The binder covers a patch of the target where two helices lie beside a strand and neighboring loops, a surface that mixes hydrophobic side chains with charged ones, many of them basic. The target is a DUF5329 domain-containing protein from Chitinivorax, possibly just one domain of it, and the binder is a nanobody.

Target sequence: MMNKPIMWVALAAAGLIGSAQAALDPDSAHEVEDLLKRMGQSGCTFVHNGDAHTAKEAVAHLRLKLEKAGHRLRTTEDFIDQLASKSNLTGRPYLLRCVGLPEMQSARWLRAELKWMRHRSAAE

Starting nanobody: QVQLVESGGGLVQPGGRLRLSCAASGFTFDLAFMQWYRQSPGTERELVAAIGLLGVYKDYGDSVKGRFTISRDNAKTTVYLEMNSLKPEDTATYYCSALTMEGEYWGRGTQVTVSS

Residues are numbered sequentially along each chain, not by an antibody scheme. Every structure here, and every verdict on whether binding rises, falls or holds, comes from computation rather than measurement. Substitutions are always in the binder, and each variant is built on and compared with the baseline, the best design so far.

Following Thr28 to Ile in CDR1 and Asp59 to Gly in CDR2, the complex is predicted to be less stable. Thr28 only grazes target Arg108, while Asp59 forms a salt bridge with target Arg120. Glycine cannot supply that charge, a plausible cost, but the variant has no reliable pose to inspect.

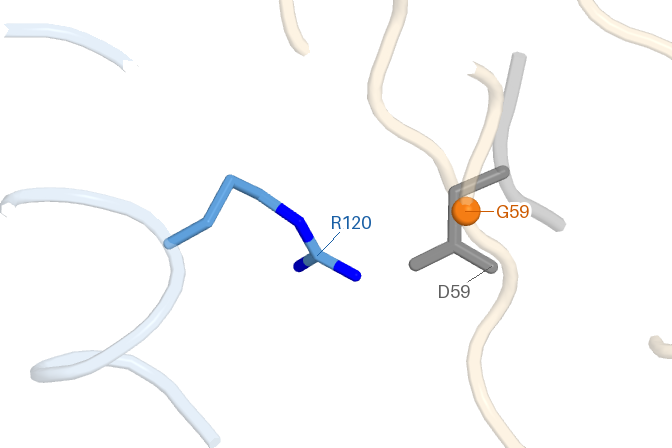
Asp59 to Gly near target Arg120, with the old side chain gray, the new one orange and target residues blue. The close-ups each come from a single predicted structure, whose polar contacts are dashed; the description keeps to bonds found in a majority of the models.

The model suggests that Gly52 to Gln in CDR2 leaves affinity lower than before. Glutamine packs on target Trp116, which glycine hardly reaches, but binder Phe33 loses target Arg120 and binder Leu53 loses target Ala112. The added bulk may unsettle its neighbors.

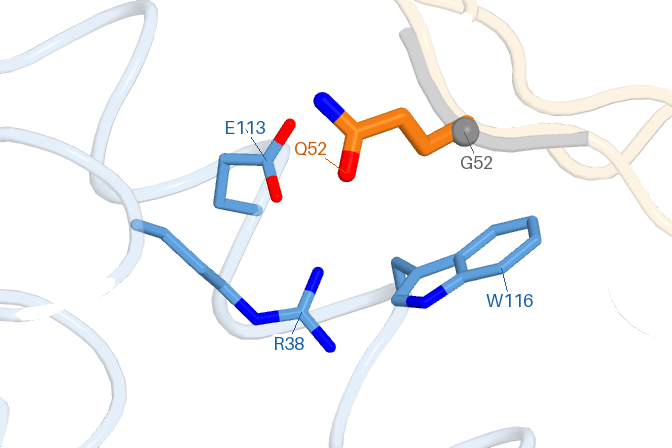
Gly52 to Gln, with target Arg38, Glu113 and Trp116.

The binder with Phe33 to Val in CDR1 is a weaker predicted hit than the baseline. The phenyl ring rests on target Trp116 and Arg120. No dependable pose emerges with valine, which is probably too short to replace that broad face.

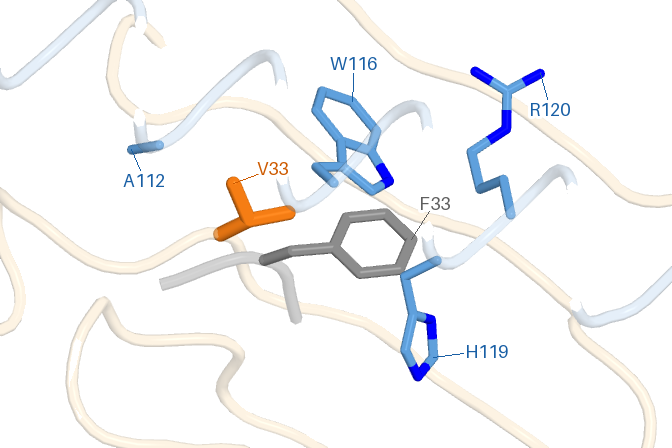
Phe33 to Val, with target Ala112, Trp116, His119 and Arg120.

Here Ile51 to Pro and Asp59 to Glu, both in CDR2, are examined. Predicted binding is diminished. Glutamate keeps the salt bridge to target Arg120, and position 51 makes no lasting contact either way. Proline may strain the binder's backbone, though the contacts do not establish a cause.

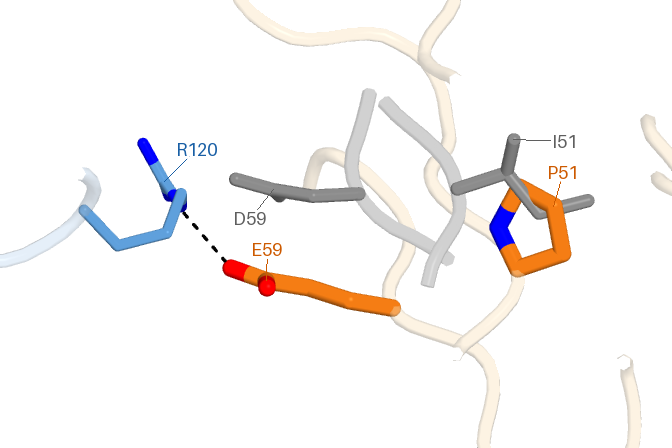
Asp59 to Glu and Ile51 to Pro, with target Arg120.

After Leu53 to Val in CDR2, with Leu99 to Met and Met101 to Arg in CDR3, the modelled complex is less stable. The original side chains line one target helix, from Ala112 to His119. The variant cannot be placed with confidence, though an arginine beside target Lys115 could well be repelled.

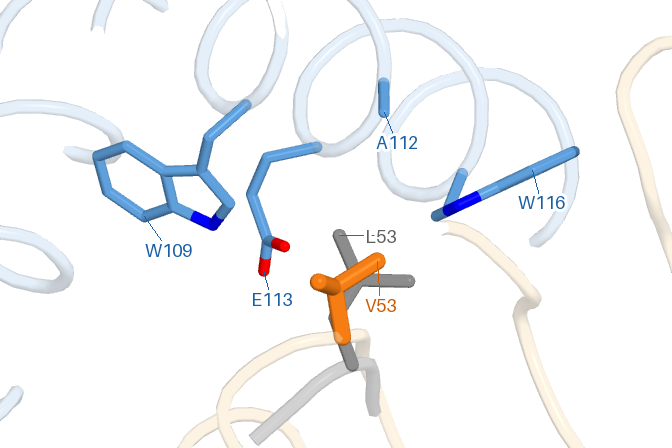
Leu53 to Val, with target Trp109, Ala112, Glu113 and Trp116.

Modelling suggests that Leu31 to Gly in CDR1 and Leu99 to Ala leave affinity far lower. Leu31 covers target Met104, Arg108 and Ala112, and Leu99 covers target Lys115, Trp116 and His119. Trimming both removes much hydrophobic surface, which may be why no convincing pose remains.

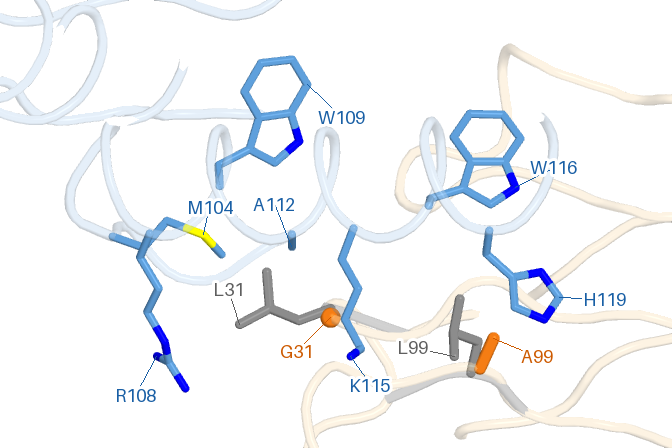
Leu31 to Gly and Leu99 to Ala laid onto the earlier pose, with target Met104, Arg108, Ala112, Lys115, Trp116 and His119.

With Val56 to Ile in CDR2 and Met101 to Glu, the binder is a stronger predicted hit. Valine merely brushes target Gln41, whereas isoleucine packs on target Ser42. Position 101 trades packing on target Ala112 and Lys115 for a salt bridge to Arg108 and a backbone hydrogen bond to Lys115, so an acid seems to suit this basic stretch. Either substitution could be responsible, and both enter the baseline.

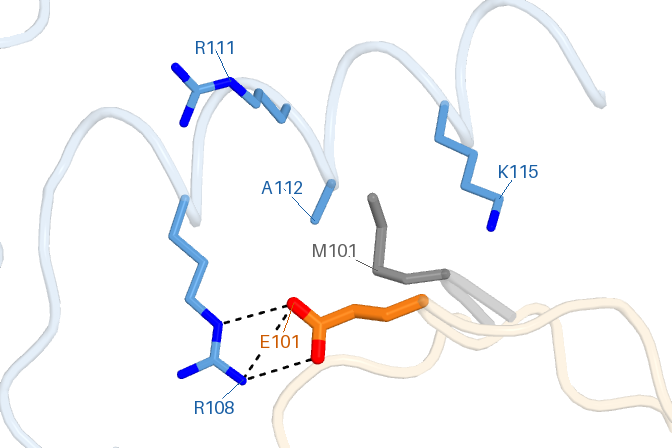
Met101 to Glu, with target Arg108, Arg111, Ala112 and Lys115.

Consider Asp30 to Gly in CDR1. Computed binding is enhanced. Aspartate lies against target Leu101 and Pro102, while glycine scarcely touches Leu101, and neighboring binder Leu31 gains packing on target Trp109 and Ala112. Removing a carboxylate from nonpolar surroundings may help, as may letting the loop resettle. Gly30 is carried forward.

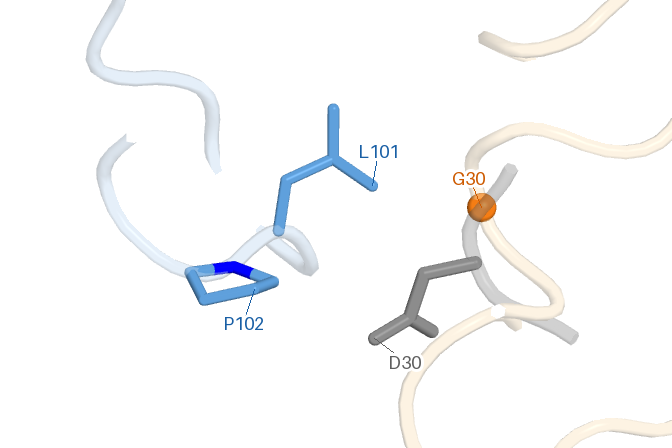
Asp30 to Gly, with target Leu101 and Pro102.

Following Glu101 to Phe and Glu102 to Asp in CDR3, the predicted complex is much less stable. Phenylalanine packs on target Arg111, Ala112 and Lys115 but gives up the salt bridge and backbone hydrogen bond. Position 102 has only a marginal contact to lose, so those polar interactions are the likelier cost.

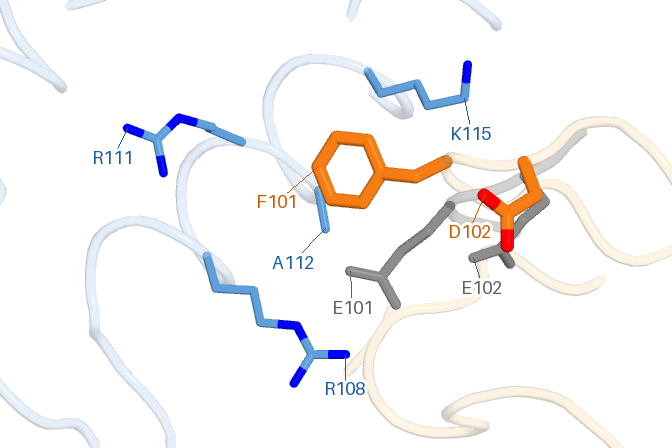
Glu101 to Phe and Glu102 to Asp, with target Arg108, Arg111, Ala112 and Lys115.

The model puts affinity far lower after Gly30 to Asp and Leu99 to Arg, and finds no trustworthy pose. The first substitution undoes an earlier gain. The second replaces a leucine lying on target Lys115 and His119 with a positive charge, probably a poor neighbor for lysine.

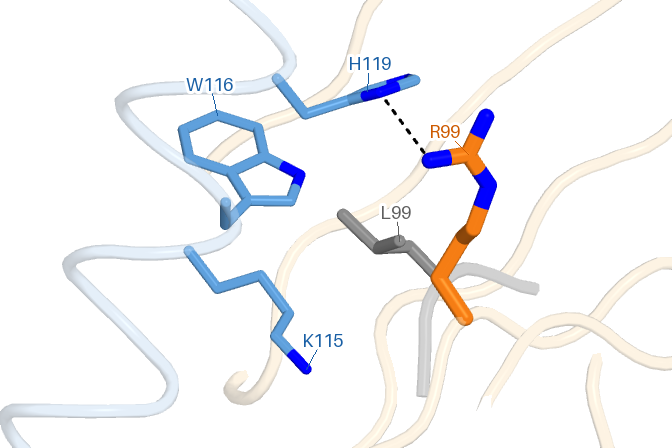
Leu99 to Arg, with target Lys115, Trp116 and His119.

The variant with Leu54 to Val and Tyr57 to Ser in CDR2, plus Glu104 to His in CDR3, is a weaker predicted hit. Valine still reaches target Ser42 and Cys98, and position 104 stays peripheral. Serine, however, loses tyrosine's packing on target Arg38 and Trp116 and its hydrogen bond to Gln41, making the missing ring the main suspect.

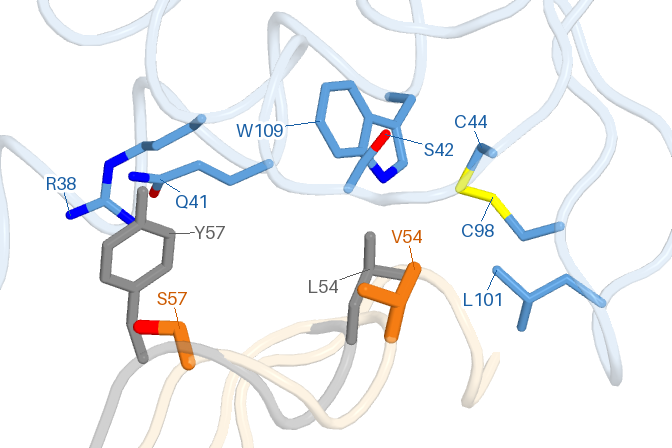
Leu54 to Val and Tyr57 to Ser, with target Arg38, Gln41, Ser42, Cys98 and Trp109.

Here Phe33 to Trp and Leu54 to Tyr are examined. Predicted binding is enhanced, and the pose shifts. Tryptophan keeps target Trp116, exchanges His119 and Arg120 for Ala112 and Glu113, and hydrogen-bonds to Glu113, which phenylalanine cannot do. Position 54 moves from target Ser42 and Cys98 to Leu101, Pro102 and Met104, hydrogen-bonding to the Pro102 backbone. Binder Gln35 and framework Leu47 also come to rest on target Trp116. The pair joins the baseline with shared credit.

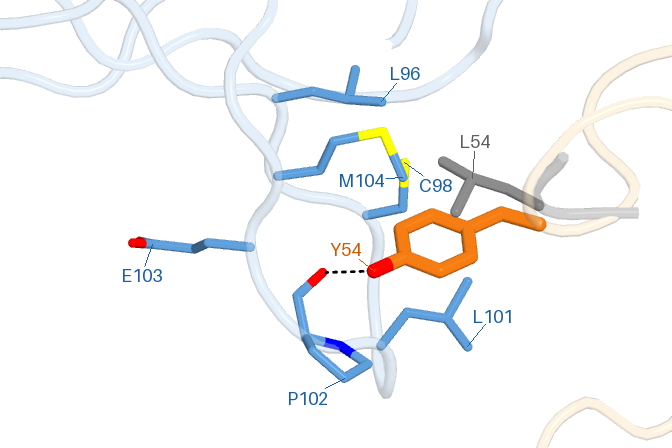
Leu54 to Tyr, with the old binder laid onto the new pose beside target Leu101, Pro102 and Met104.

After Ile56 to Val alone, the complex is predicted to be far less stable. In the shifted pose, isoleucine nestles among target Ser42, Cys44, Cys98 and Trp109. Valine only skims target Gln41 and Ser42, and binder Tyr54 loses its hydrogen bond. One extra carbon apparently fills this hydrophobic niche and steadies the loop.

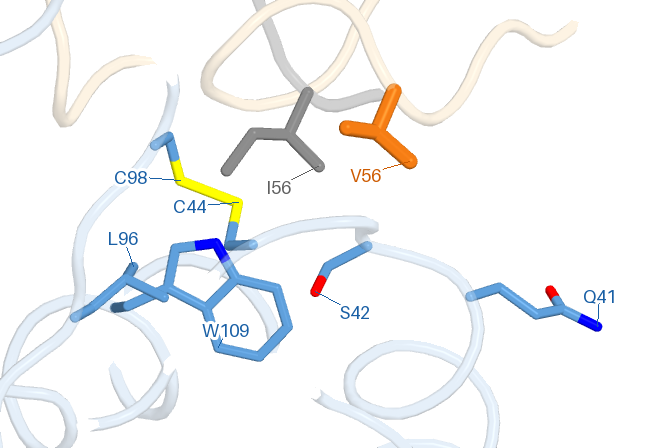
Ile56 to Val, with target Gln41, Ser42, Cys44, Cys98 and Trp109.

The model suggests that Tyr57 to Gln, Asp59 to Ile and Glu101 to Gln leave affinity much lower. Gln57 hydrogen-bonds to target Arg38 but lacks the ring's packing on Arg38, Gln41 and Trp109. Neutral Gln101 forfeits the salt bridge to target Arg108. Ile59 gains packing on target Trp116, seemingly too little to compensate.

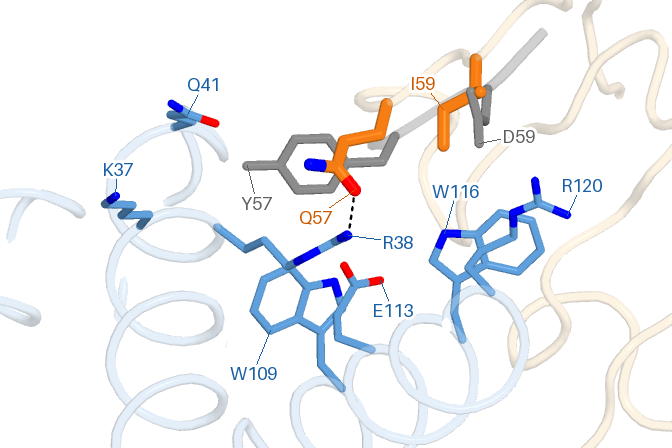
Tyr57 to Gln and Asp59 to Ile, with target Arg38, Gln41, Trp109 and Trp116.

Carrying Ala50 to Pro and Tyr57 to Arg in CDR2, the binder is a weaker predicted hit. Proline packs on target Trp116 as alanine does. Arginine hydrogen-bonds to target Gln41, but loses Trp109 and sets its charge close to Arg38. Repulsion may contribute, as may a proline-stiffened backbone.

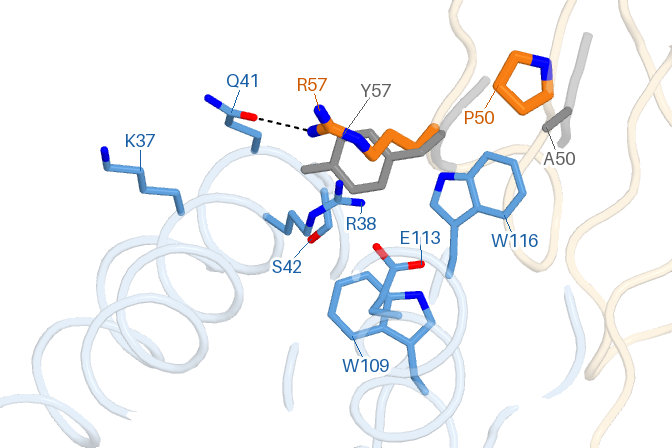
Tyr57 to Arg and Ala50 to Pro, with target Arg38, Gln41, Trp109 and Trp116.

Consider Trp33 to Phe, Ile56 to Ala and Leu99 to Gly. Computed binding is greatly diminished, and the pose moves. Phe33 loses the hydrogen bond to target Glu113, Ala56 leaves the niche for target Gln41, and Gly99 hardly reaches the helix. Binder Gln35, Leu47 and Ala50 all come off target Trp116, suggesting a broad loss of fit.

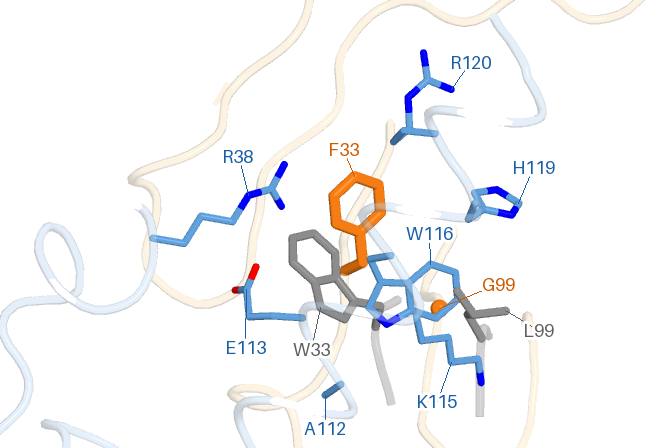
Trp33 to Phe and Leu99 to Gly, with target Glu113, Lys115, Trp116, His119 and Arg120.

Following Gly30 to Arg, Tyr54 to Leu and Tyr57 to Phe, the predicted complex is more stable. Leu54 gives up the Pro102 hydrogen bond and packs on target Leu96, Cys98, Leu101 and Trp109, while binder Ile56 withdraws from target Cys44 and Trp109. Phe57 loses its hydrogen bond to the target Arg38 backbone but packs on Arg38, Gln41 and Ser42, so the ring may matter more than the hydroxyl. Arg30 sits near the like charge of target Arg108, which explains no gain. All three are kept, with none individually credited.

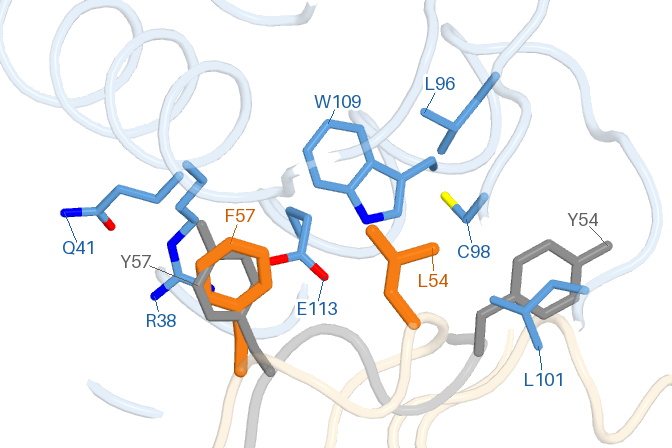
Tyr54 to Leu and Tyr57 to Phe, with target Arg38, Gln41, Leu96, Cys98, Leu101 and Trp109.

This variant is the best overall, with a confidently modelled interface and predicted binding far stronger than at the start.

Final nanobody: QVQLVESGGGLVQPGGRLRLSCAASGFTFRLAWMQWYRQSPGTERELVAAIGLLGIFKDYGDSVKGRFTISRDNAKTTVYLEMNSLKPEDTATYYCSALTEEGEYWGRGTQVTVSS

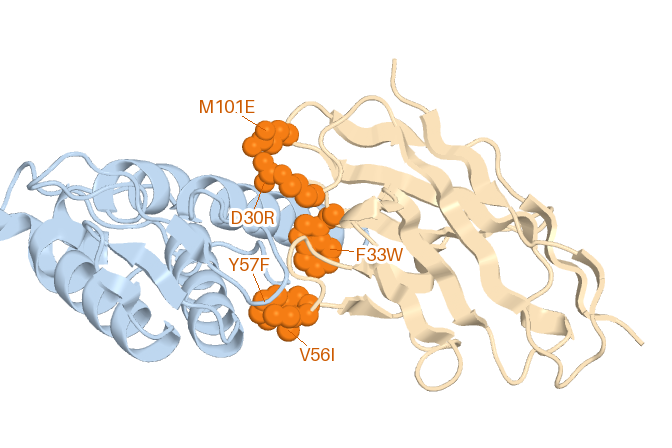
The final complex, with the target pale blue, the binder pale orange and side chains that differ from the start as orange spheres.

The predictions favor a binder that covers the target's Trp116 helix and fills the hydrophobic niche nearby. On the helix, they favor a large aromatic at binder position 33, with tryptophan also bonding to target Glu113, a leucine at 99 across target Lys115, Trp116 and His119, and a glutamate at 101 to pair with target Arg108. Toward target Cys98, Trp109 and Ser42, they favor bulky hydrophobic side chains at 54 and 56, notably isoleucine over valine at 56. Position 57 appears to want an aromatic ring against target Arg38 and Gln41.

They disfavor shrinking these anchors, adding bulk at 52, placing aspartate at 30 and removing the acid at 101. Prolines at 50 or 51 and arginines at 57, 99 or 101 also look unpromising. Those, like the preferences at 54, 57, 99 and 101, are tested only alongside other substitutions and deserve more caution.